The target was a eukaryotic peptidyl-prolyl cis-trans isomerase.

Target sequence: MPKGKQAPAKGAKASTKTTKDNKEEKQKGCTKIKVRHILCEKQSKILEALAKLEEGKPFSQVATEYSEDKANQGGSLGWVIRGQMCGAFQDVAFNAPVGKYTQPFKTPFGYHIVLVEERK

Starting minibinder sequence: SEEEERRAIFEWFMEMIRGMGEHAPAYEREFMRLWNELLARGVSLKELRRGMRDFYTRMVREQAARNAANQ

Modelled complex:
């Protein structure tokens, strides 16, 4: 049964026209992101958390177990507007792909892994 | 050195607070009070990081709650 799947699904093409004119404001086109993070003072601990993420454990579960920022539920920081963070955190988080956790990076508070869940 | 790391924490906070718009003056007052209190107590760099981390996450959560009101 050769169910011609020829592609009704070329929907990916739409992106070429909707965003080419100004790259969505580049830096300011992403005004806010919904993020989670894991924060560990020691590099060895953030690397253990990374290994758990690489095993496929849910980010919120790994954050609950490993993050030293205990005030956040599953590592959630909520919606962050561009400019409300600074330094490496802002640079990494606002340039990160949605749905993927980052590699560890350092701030004055230790080491972070970030997951951008949504962007607007 | 520890002095360099303390300075990096201080400068990071000042930059972050400047991004808080109309809320920046209040956060600056709270930051300076907590900062000076911790230094007067002579806390270790590790304890300073922990105290400042708790303040940082509280600022972020408060700002996120304000941001959510615009969602």
């Amino acid at each position: 049964m050769p169910k011609g799947k020829q592609a009704p699904a070329k929907g990916a093409k739409a992106s070429t026209k909707t965003t080419k004119d100004n790259k969505e404001e580049k830096q300011k086109g992403c005004t806010k992101i919904k993020v989670r993070h894991i924060l560990c003072e020691k590099q060895s601990k953030i690397l253990e958390a990374l290994a758990k993420l690489e095993e496929g454990k849910p980010f919120s579960q790994v954050a609950t177990e490993y993050s030293e920022d205990k005030a956040n539920q599953g590592g959630s920081l909520g919606w962050v507007i561009r400019g409300q963070m600074c330094g490496a955190f802002q640079d990494v988080a606002f340039n990160a792909p949605v749905g993927k956790y980052t590699q560890p990076f350092k701030t004055p508070f230790g080491y972070h892994i970030v997951l951008v869940e949504e962007r607007k | 050195s520890e002095e360099e790391e303390r300075r990096a924490i201080f400068e990071w906070f000042m930059e972050m607070i400047r991004g808080m718009g109309e809320h920046a003056p209040a956060y600056e007052r709270e930051f300076m009070r907590l900062w000076n209190e911790l230094l007067a107590r002579g806390v270790s760099l590790k304890e300073l990081r922990r105290g400042m981390r708790d303040f940082y996450t509280r600022m972020v959560r408060e700002q996120a709650a304000r941001n959510a009101a615009n969602q």

All structures, and the direction of every change in binding, were computed predictions that were not checked by experiment.

The first mutant carried M16Q and ranked lower than the starting design. Met16, in helix 1 of the binder, had made only marginal contact with the target loop residues Gln84, Met85 and Cys86. The mutant could not be placed reliably on the target, so the contacts did not reveal why a polar side chain of similar length was unfavorable. The starting design remained the parent.

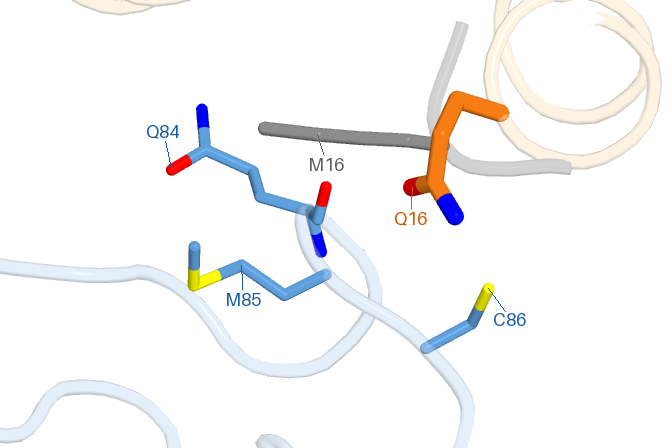
M16Q beside target Gln84, Met85 and Cys86, with the old side chain in gray, the new one in orange and target residues in blue. Here and below, any dashes link polar atoms that lie close in one sampled model; only those that persist from model to model count as bonds in the text.

A64L, in helix 3, was predicted to be harmful and was not kept. Binder Ala64 had packed against Gly78 in a target strand, whereas the leucine mutant had no well-defined binding mode. Because glycine has no side chain, a helix can approach it closely, and this spot probably left too little room for leucine.

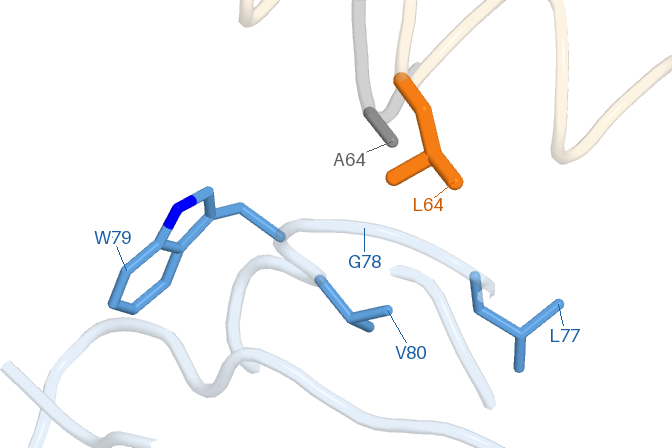
A64L with target Leu77, Gly78, Trp79 and Val80.

With M16S, predicted affinity increased greatly. Where the methionine had only grazed the target loop, Ser16 formed a hydrogen bond to the backbone of target Gln84. Contacts also appeared along binder helix 3: Arg53 packed against target Phe109, Asp54 met target Lys70, and Arg61 formed a salt bridge with target Asp69. Since glutamine had been unfavorable here, polarity alone was an unlikely explanation. Serine holds its hydroxyl close to the helix and may have let the whole binder settle more snugly. This mutant became the parent.

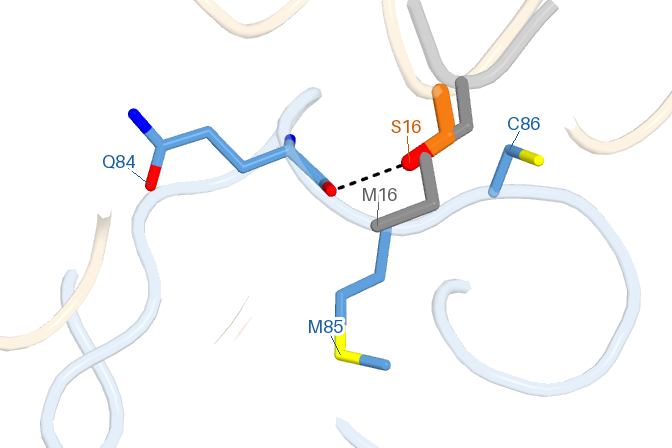
M16S with target Gln84, Met85 and Cys86.

M20D, in helix 1, was predicted to diminish binding relative to the new parent. Binder Met20 had rested against target Gln84, which the shorter aspartate scarcely reached, and the salt bridge between binder Arg50 and target Glu41 was also lost. A long, flexible, uncharged side chain was probably better suited to covering Gln84 than a carboxylate that favors contact with water. Met20 was retained.

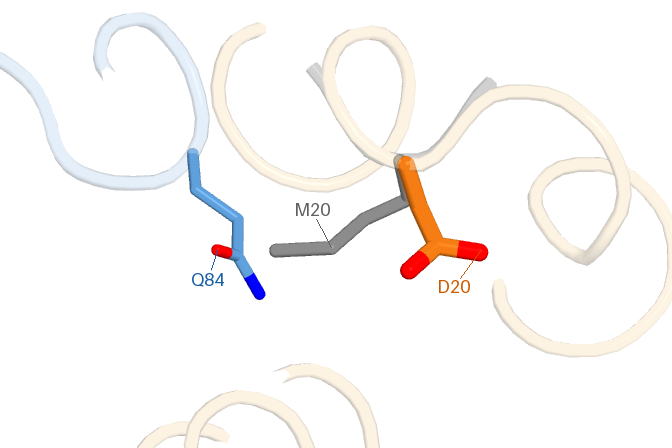
M20D beside target Gln84.

The R61D mutant ranked far lower than the parent and was set aside. From helix 3, Arg61 had formed a salt bridge with target Asp69, donated hydrogen bonds to the backbone of target Lys70 and Ser76, and packed against target Leu77. No dependable model of the mutant complex was obtained. Aspartate cannot donate those hydrogen bonds and would bring a negative charge near Asp69, either of which may have contributed.

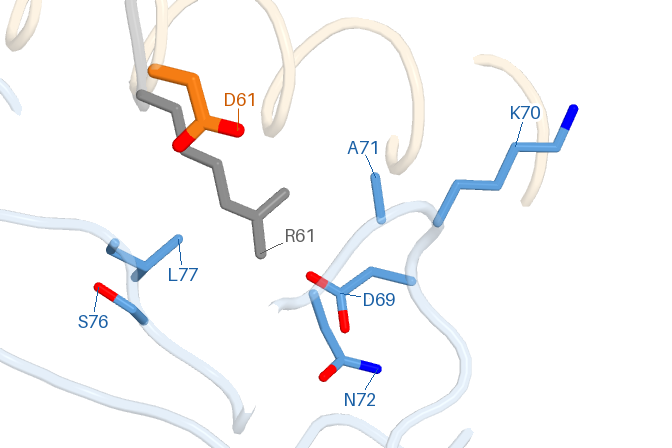
R61D, superimposed on the parent's pose, with target Asp69, Lys70, Ala71, Asn72, Ser76 and Leu77.

A64G was predicted to be harmless, ranking about level with the parent. Binder Ala64 had packed against target Gly78 and Trp79, while glycine only brushed these residues and Leu77. Nearby, the backbone of binder Asn67 gained a hydrogen bond to target Lys32, which may have offset the lost packing. Taken with A64L, this suggested that small size mattered more here than the methyl group itself. The parent was unchanged.

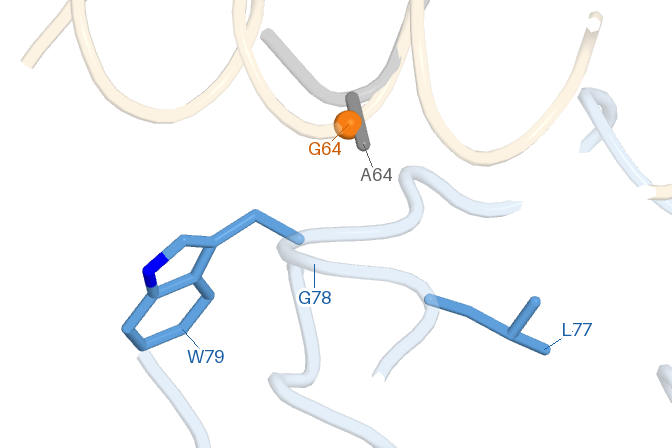
A64G with target Leu77, Gly78 and Trp79.

Predicted affinity decreased sharply with R61E, which was not carried forward. The mutant's position on the target was uncertain, leaving nothing to compare with the arginine's contacts to target Asp69, Lys70, Ser76 and Leu77. Glutamate reaches one methylene farther than aspartate, yet it too fared badly, suggesting that extra length could not make an acid suit a site lined by a carboxylate and backbone carbonyls.

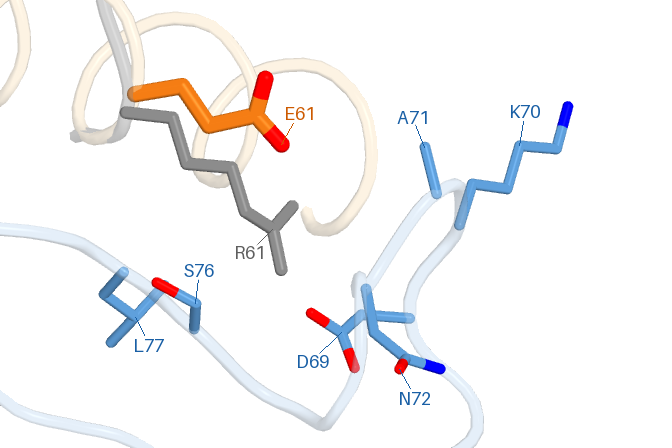
R61E, superimposed on the parent's pose, with target Asp69, Lys70, Ala71, Asn72, Ser76 and Leu77.

The helix 3 substitution R50N was predicted to be harmful. Binder Arg50 had formed a salt bridge with target Glu41, but the shorter, neutral asparagine made little contact with it. Binder Lys46 paired with Glu41 instead, an arrangement that apparently did not make up for the arginine. The parent kept Arg50.

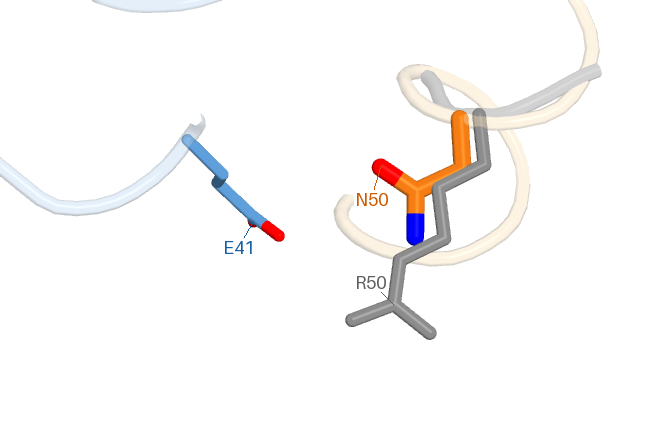
R50N beside target Glu41.

R61W was predicted to diminish binding greatly and was dropped. The tryptophan packed against target Ala71 and Leu77 and preserved a hydrogen bond to the backbone of target Ser76, while binder Gln71 gained a hydrogen bond to target Lys32. However, the salt bridge to target Asp69 and the hydrogen bond to the target Lys70 backbone were gone. Aromatic packing seemed a poor replacement for a positive charge beside this loop.

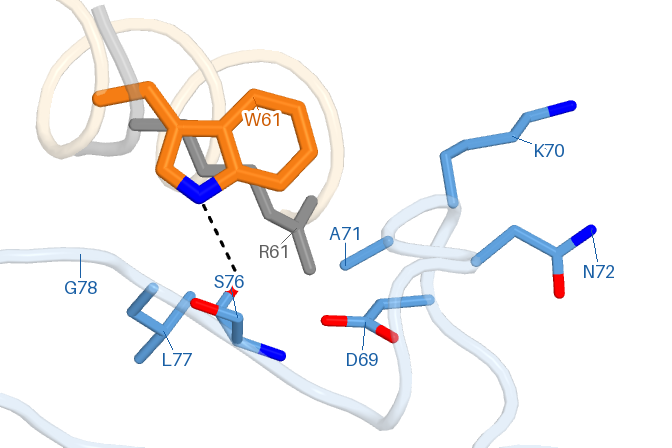
R61W with target Asp69, Lys70, Ala71, Asn72, Ser76, Leu77 and Gly78.

The R61T mutant ranked lower than the parent, though by less than the acidic and tryptophan mutants had. Threonine kept the packing against target Leu77 but none of the arginine's polar contacts, and binder Val60 lost its own contact with Leu77. A small, neutral residue may have forfeited the salt bridge without the added cost of repulsion or bulk. Arg61 stayed in place.

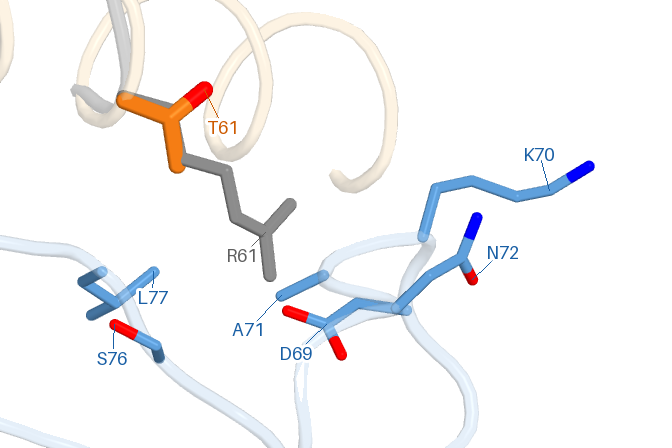
R61T with target Asp69, Lys70, Ala71, Asn72, Ser76 and Leu77.

R53N, in helix 3, caused a large decrease in predicted affinity. Binder Arg53 had lain against target Leu39, Glu68, Asp69 and Phe109 and formed a hydrogen bond to the Glu68 backbone. Asparagine retained only the Phe109 contact. The arginine's length, including the nonpolar part of its side chain, probably let it cover a mixed hydrophobic and acidic surface that asparagine could not span. The substitution was not kept.

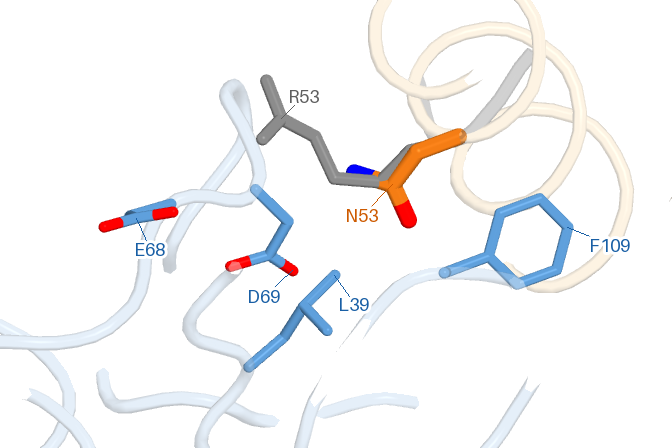
R53N with target Leu39, Glu68, Asp69 and Phe109.

One helical turn earlier, R49V was predicted to be very harmful. Binder Arg49 had formed a salt bridge with target Glu41, made a hydrogen bond to the backbone of target Pro108 and packed against target Phe109. Valine still met Phe109 but could make neither polar interaction. Hydrophobic contact alone therefore appeared insufficient where the arginine had linked separate target loops, and Arg49 was retained.

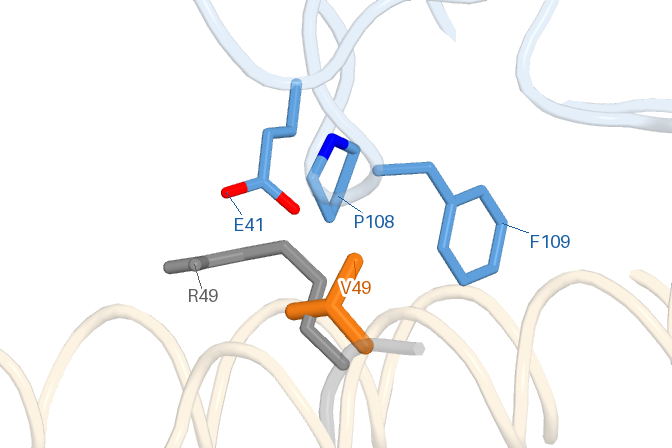
R49V with target Glu41, Pro108 and Phe109.

E15P left predicted affinity essentially unchanged. Glu15, in binder helix 1, had packed against target Cys86, whereas proline only skimmed target Gly83. The glutamate had no salt bridge with the target to lose, and its packing may have contributed little. Proline usually disturbs a helix, and the contacts did not explain why it was tolerated here. The parent kept Glu15.

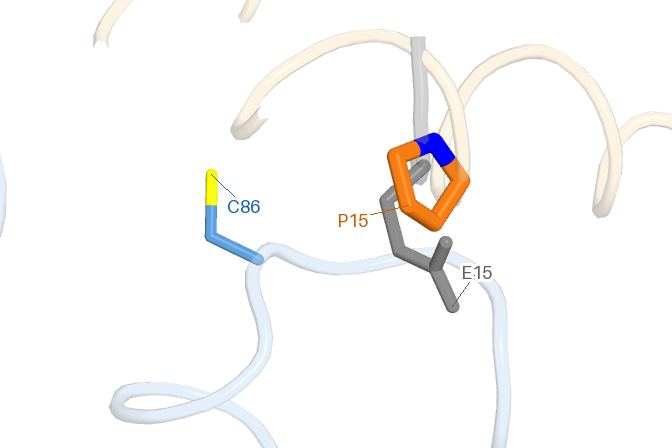
E15P beside target Cys86.

Y56W, in helix 3, was predicted to boost binding. Binder Tyr56 had packed against target Met85 and Phe109, and the tryptophan kept both while also reaching target Phe89. Its larger ring system probably filled this hydrophobic patch more completely. Elsewhere, binder Arg50 gained packing against target Glu41, and binder Asp54 formed a hydrogen bond to the backbone of target Lys70. The mutant, carrying both M16S and Y56W, became the parent.

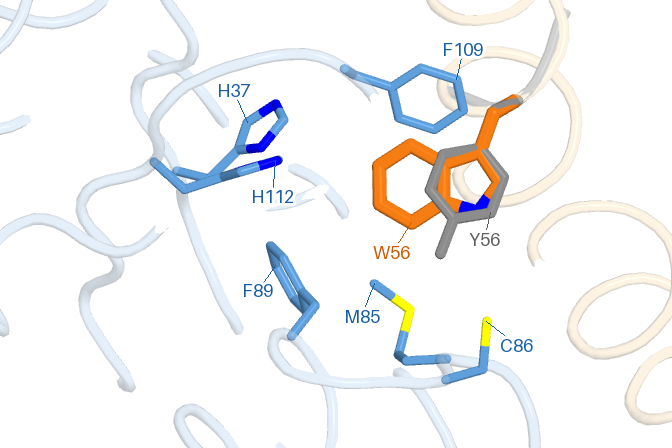
Y56W with target His37, Met85, Cys86, Phe89, Phe109 and His112.

The N67L mutant ranked lower than this parent and was discarded. Near the end of helix 3, Asn67 had formed hydrogen bonds to the backbone of target Trp79 and to target Gln84, besides packing against target Ile81. Leucine, roughly similar in shape but nonpolar, kept only the Ile81 contact. The comparison suggested that the hydrogen bonds of the amide were the useful feature at this position.

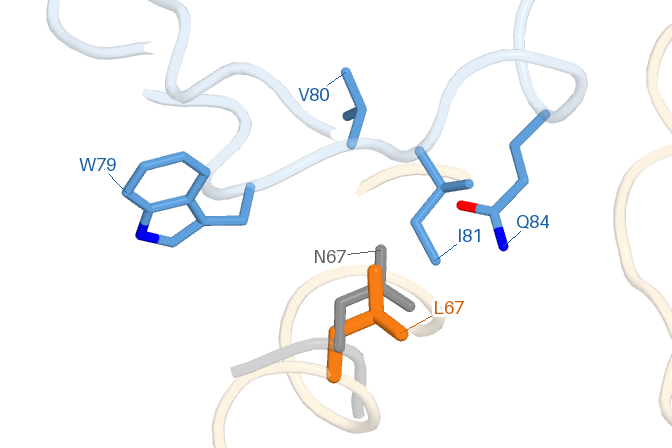
N67L with target Trp79, Val80, Ile81 and Gln84.

F13V, in helix 1, was predicted to be very helpful. Binder Phe13 had packed against target Phe109, which the valine hardly contacted. Binder Ala8 gained packing against target Pro108, but binder Arg53 lost its hydrogen bond to the target Glu68 backbone and its packing against target Asp69, and binder Asp54 lost its hydrogen bond to target Lys70. These changes did not readily explain so large a gain. Removing the bulky ring may have eased the fit of helix 1 against the target's Pro108–Phe109 loop. This mutant became the parent.

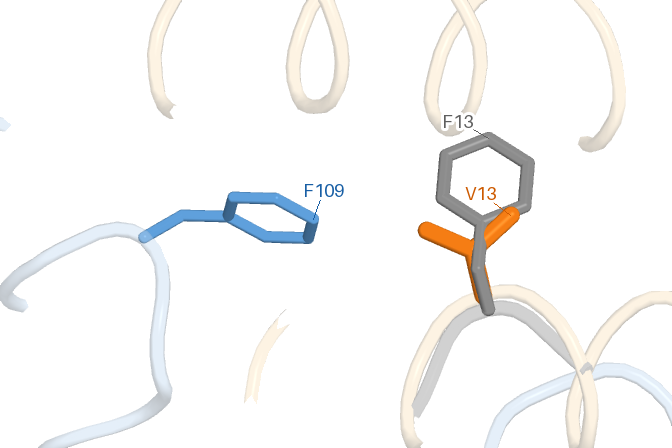
F13V beside target Phe109.

With Q71E, at the binder's C terminus, predicted affinity stayed about the same. Gln71 had made only glancing contact with target Lys32, whereas glutamate packed against it and formed a salt bridge. An ion pair at a chain end, which is likely to be mobile and well hydrated, may offer little net benefit. The substitution was not carried forward.

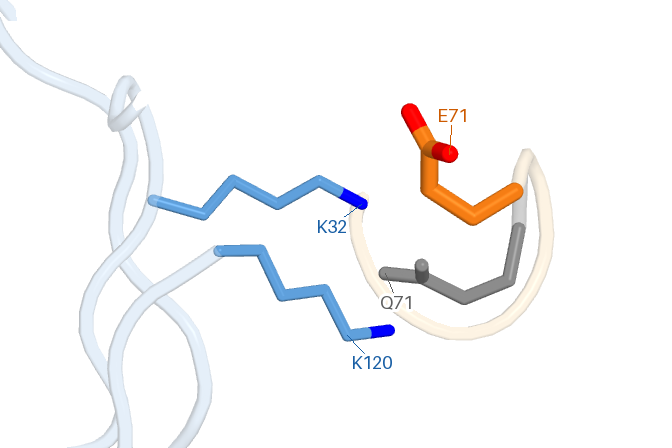
Q71E with target Lys32 and Lys120.

The best design overall combined F13V, M16S and Y56W. It ranked far higher than the starting design, and its interface was predicted with confidence.

Final minibinder sequence: SEEEERRAIFEWVMESIRGMGEHAPAYEREFMRLWNELLARGVSLKELRRGMRDFWTRMVREQAARNAANQ

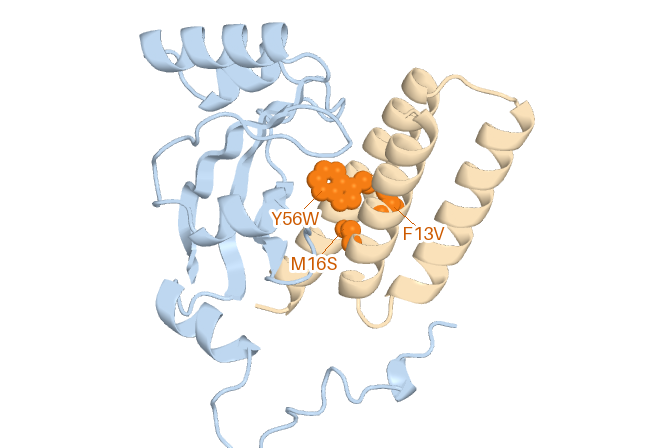
The final complex, with the target in pale blue, the binder in pale orange and the side chains introduced by F13V, M16S and Y56W as orange spheres.

Taken together, the predictions favored a binder whose helix 3 presented a large aromatic residue flanked by arginines. Tryptophan was preferred to tyrosine at position 56, where it lay against target Met85, Phe89, Phe109 and His112 in the final model. Binder Arg61 paired with target Asp69, Arg50 paired with target Glu41, Arg49 reached the backbone of target Pro108, and Arg53 covered target Leu39 and Phe109. Every replacement tried for these arginines decreased predicted affinity. Farther along the helix, the models favored alanine or glycine at position 64, opposite target Gly78, and a hydrogen-bonding asparagine at position 67.

In helix 1, the predictions favored serine at position 16, bonded to the backbone of target Gln84, along with valine over phenylalanine at position 13 and methionine over aspartate at position 20. Binder Trp12, Thr57 and Val60 also packed against the target, Trp12 extensively, but were never varied. Positions 15 and 71 each tolerated the one substitution tried. The changes to avoid, according to the models, were shortening or neutralizing the interface arginines, placing an acid or tryptophan at position 61, adding bulk at position 64, and using glutamine at position 16 or leucine at position 67.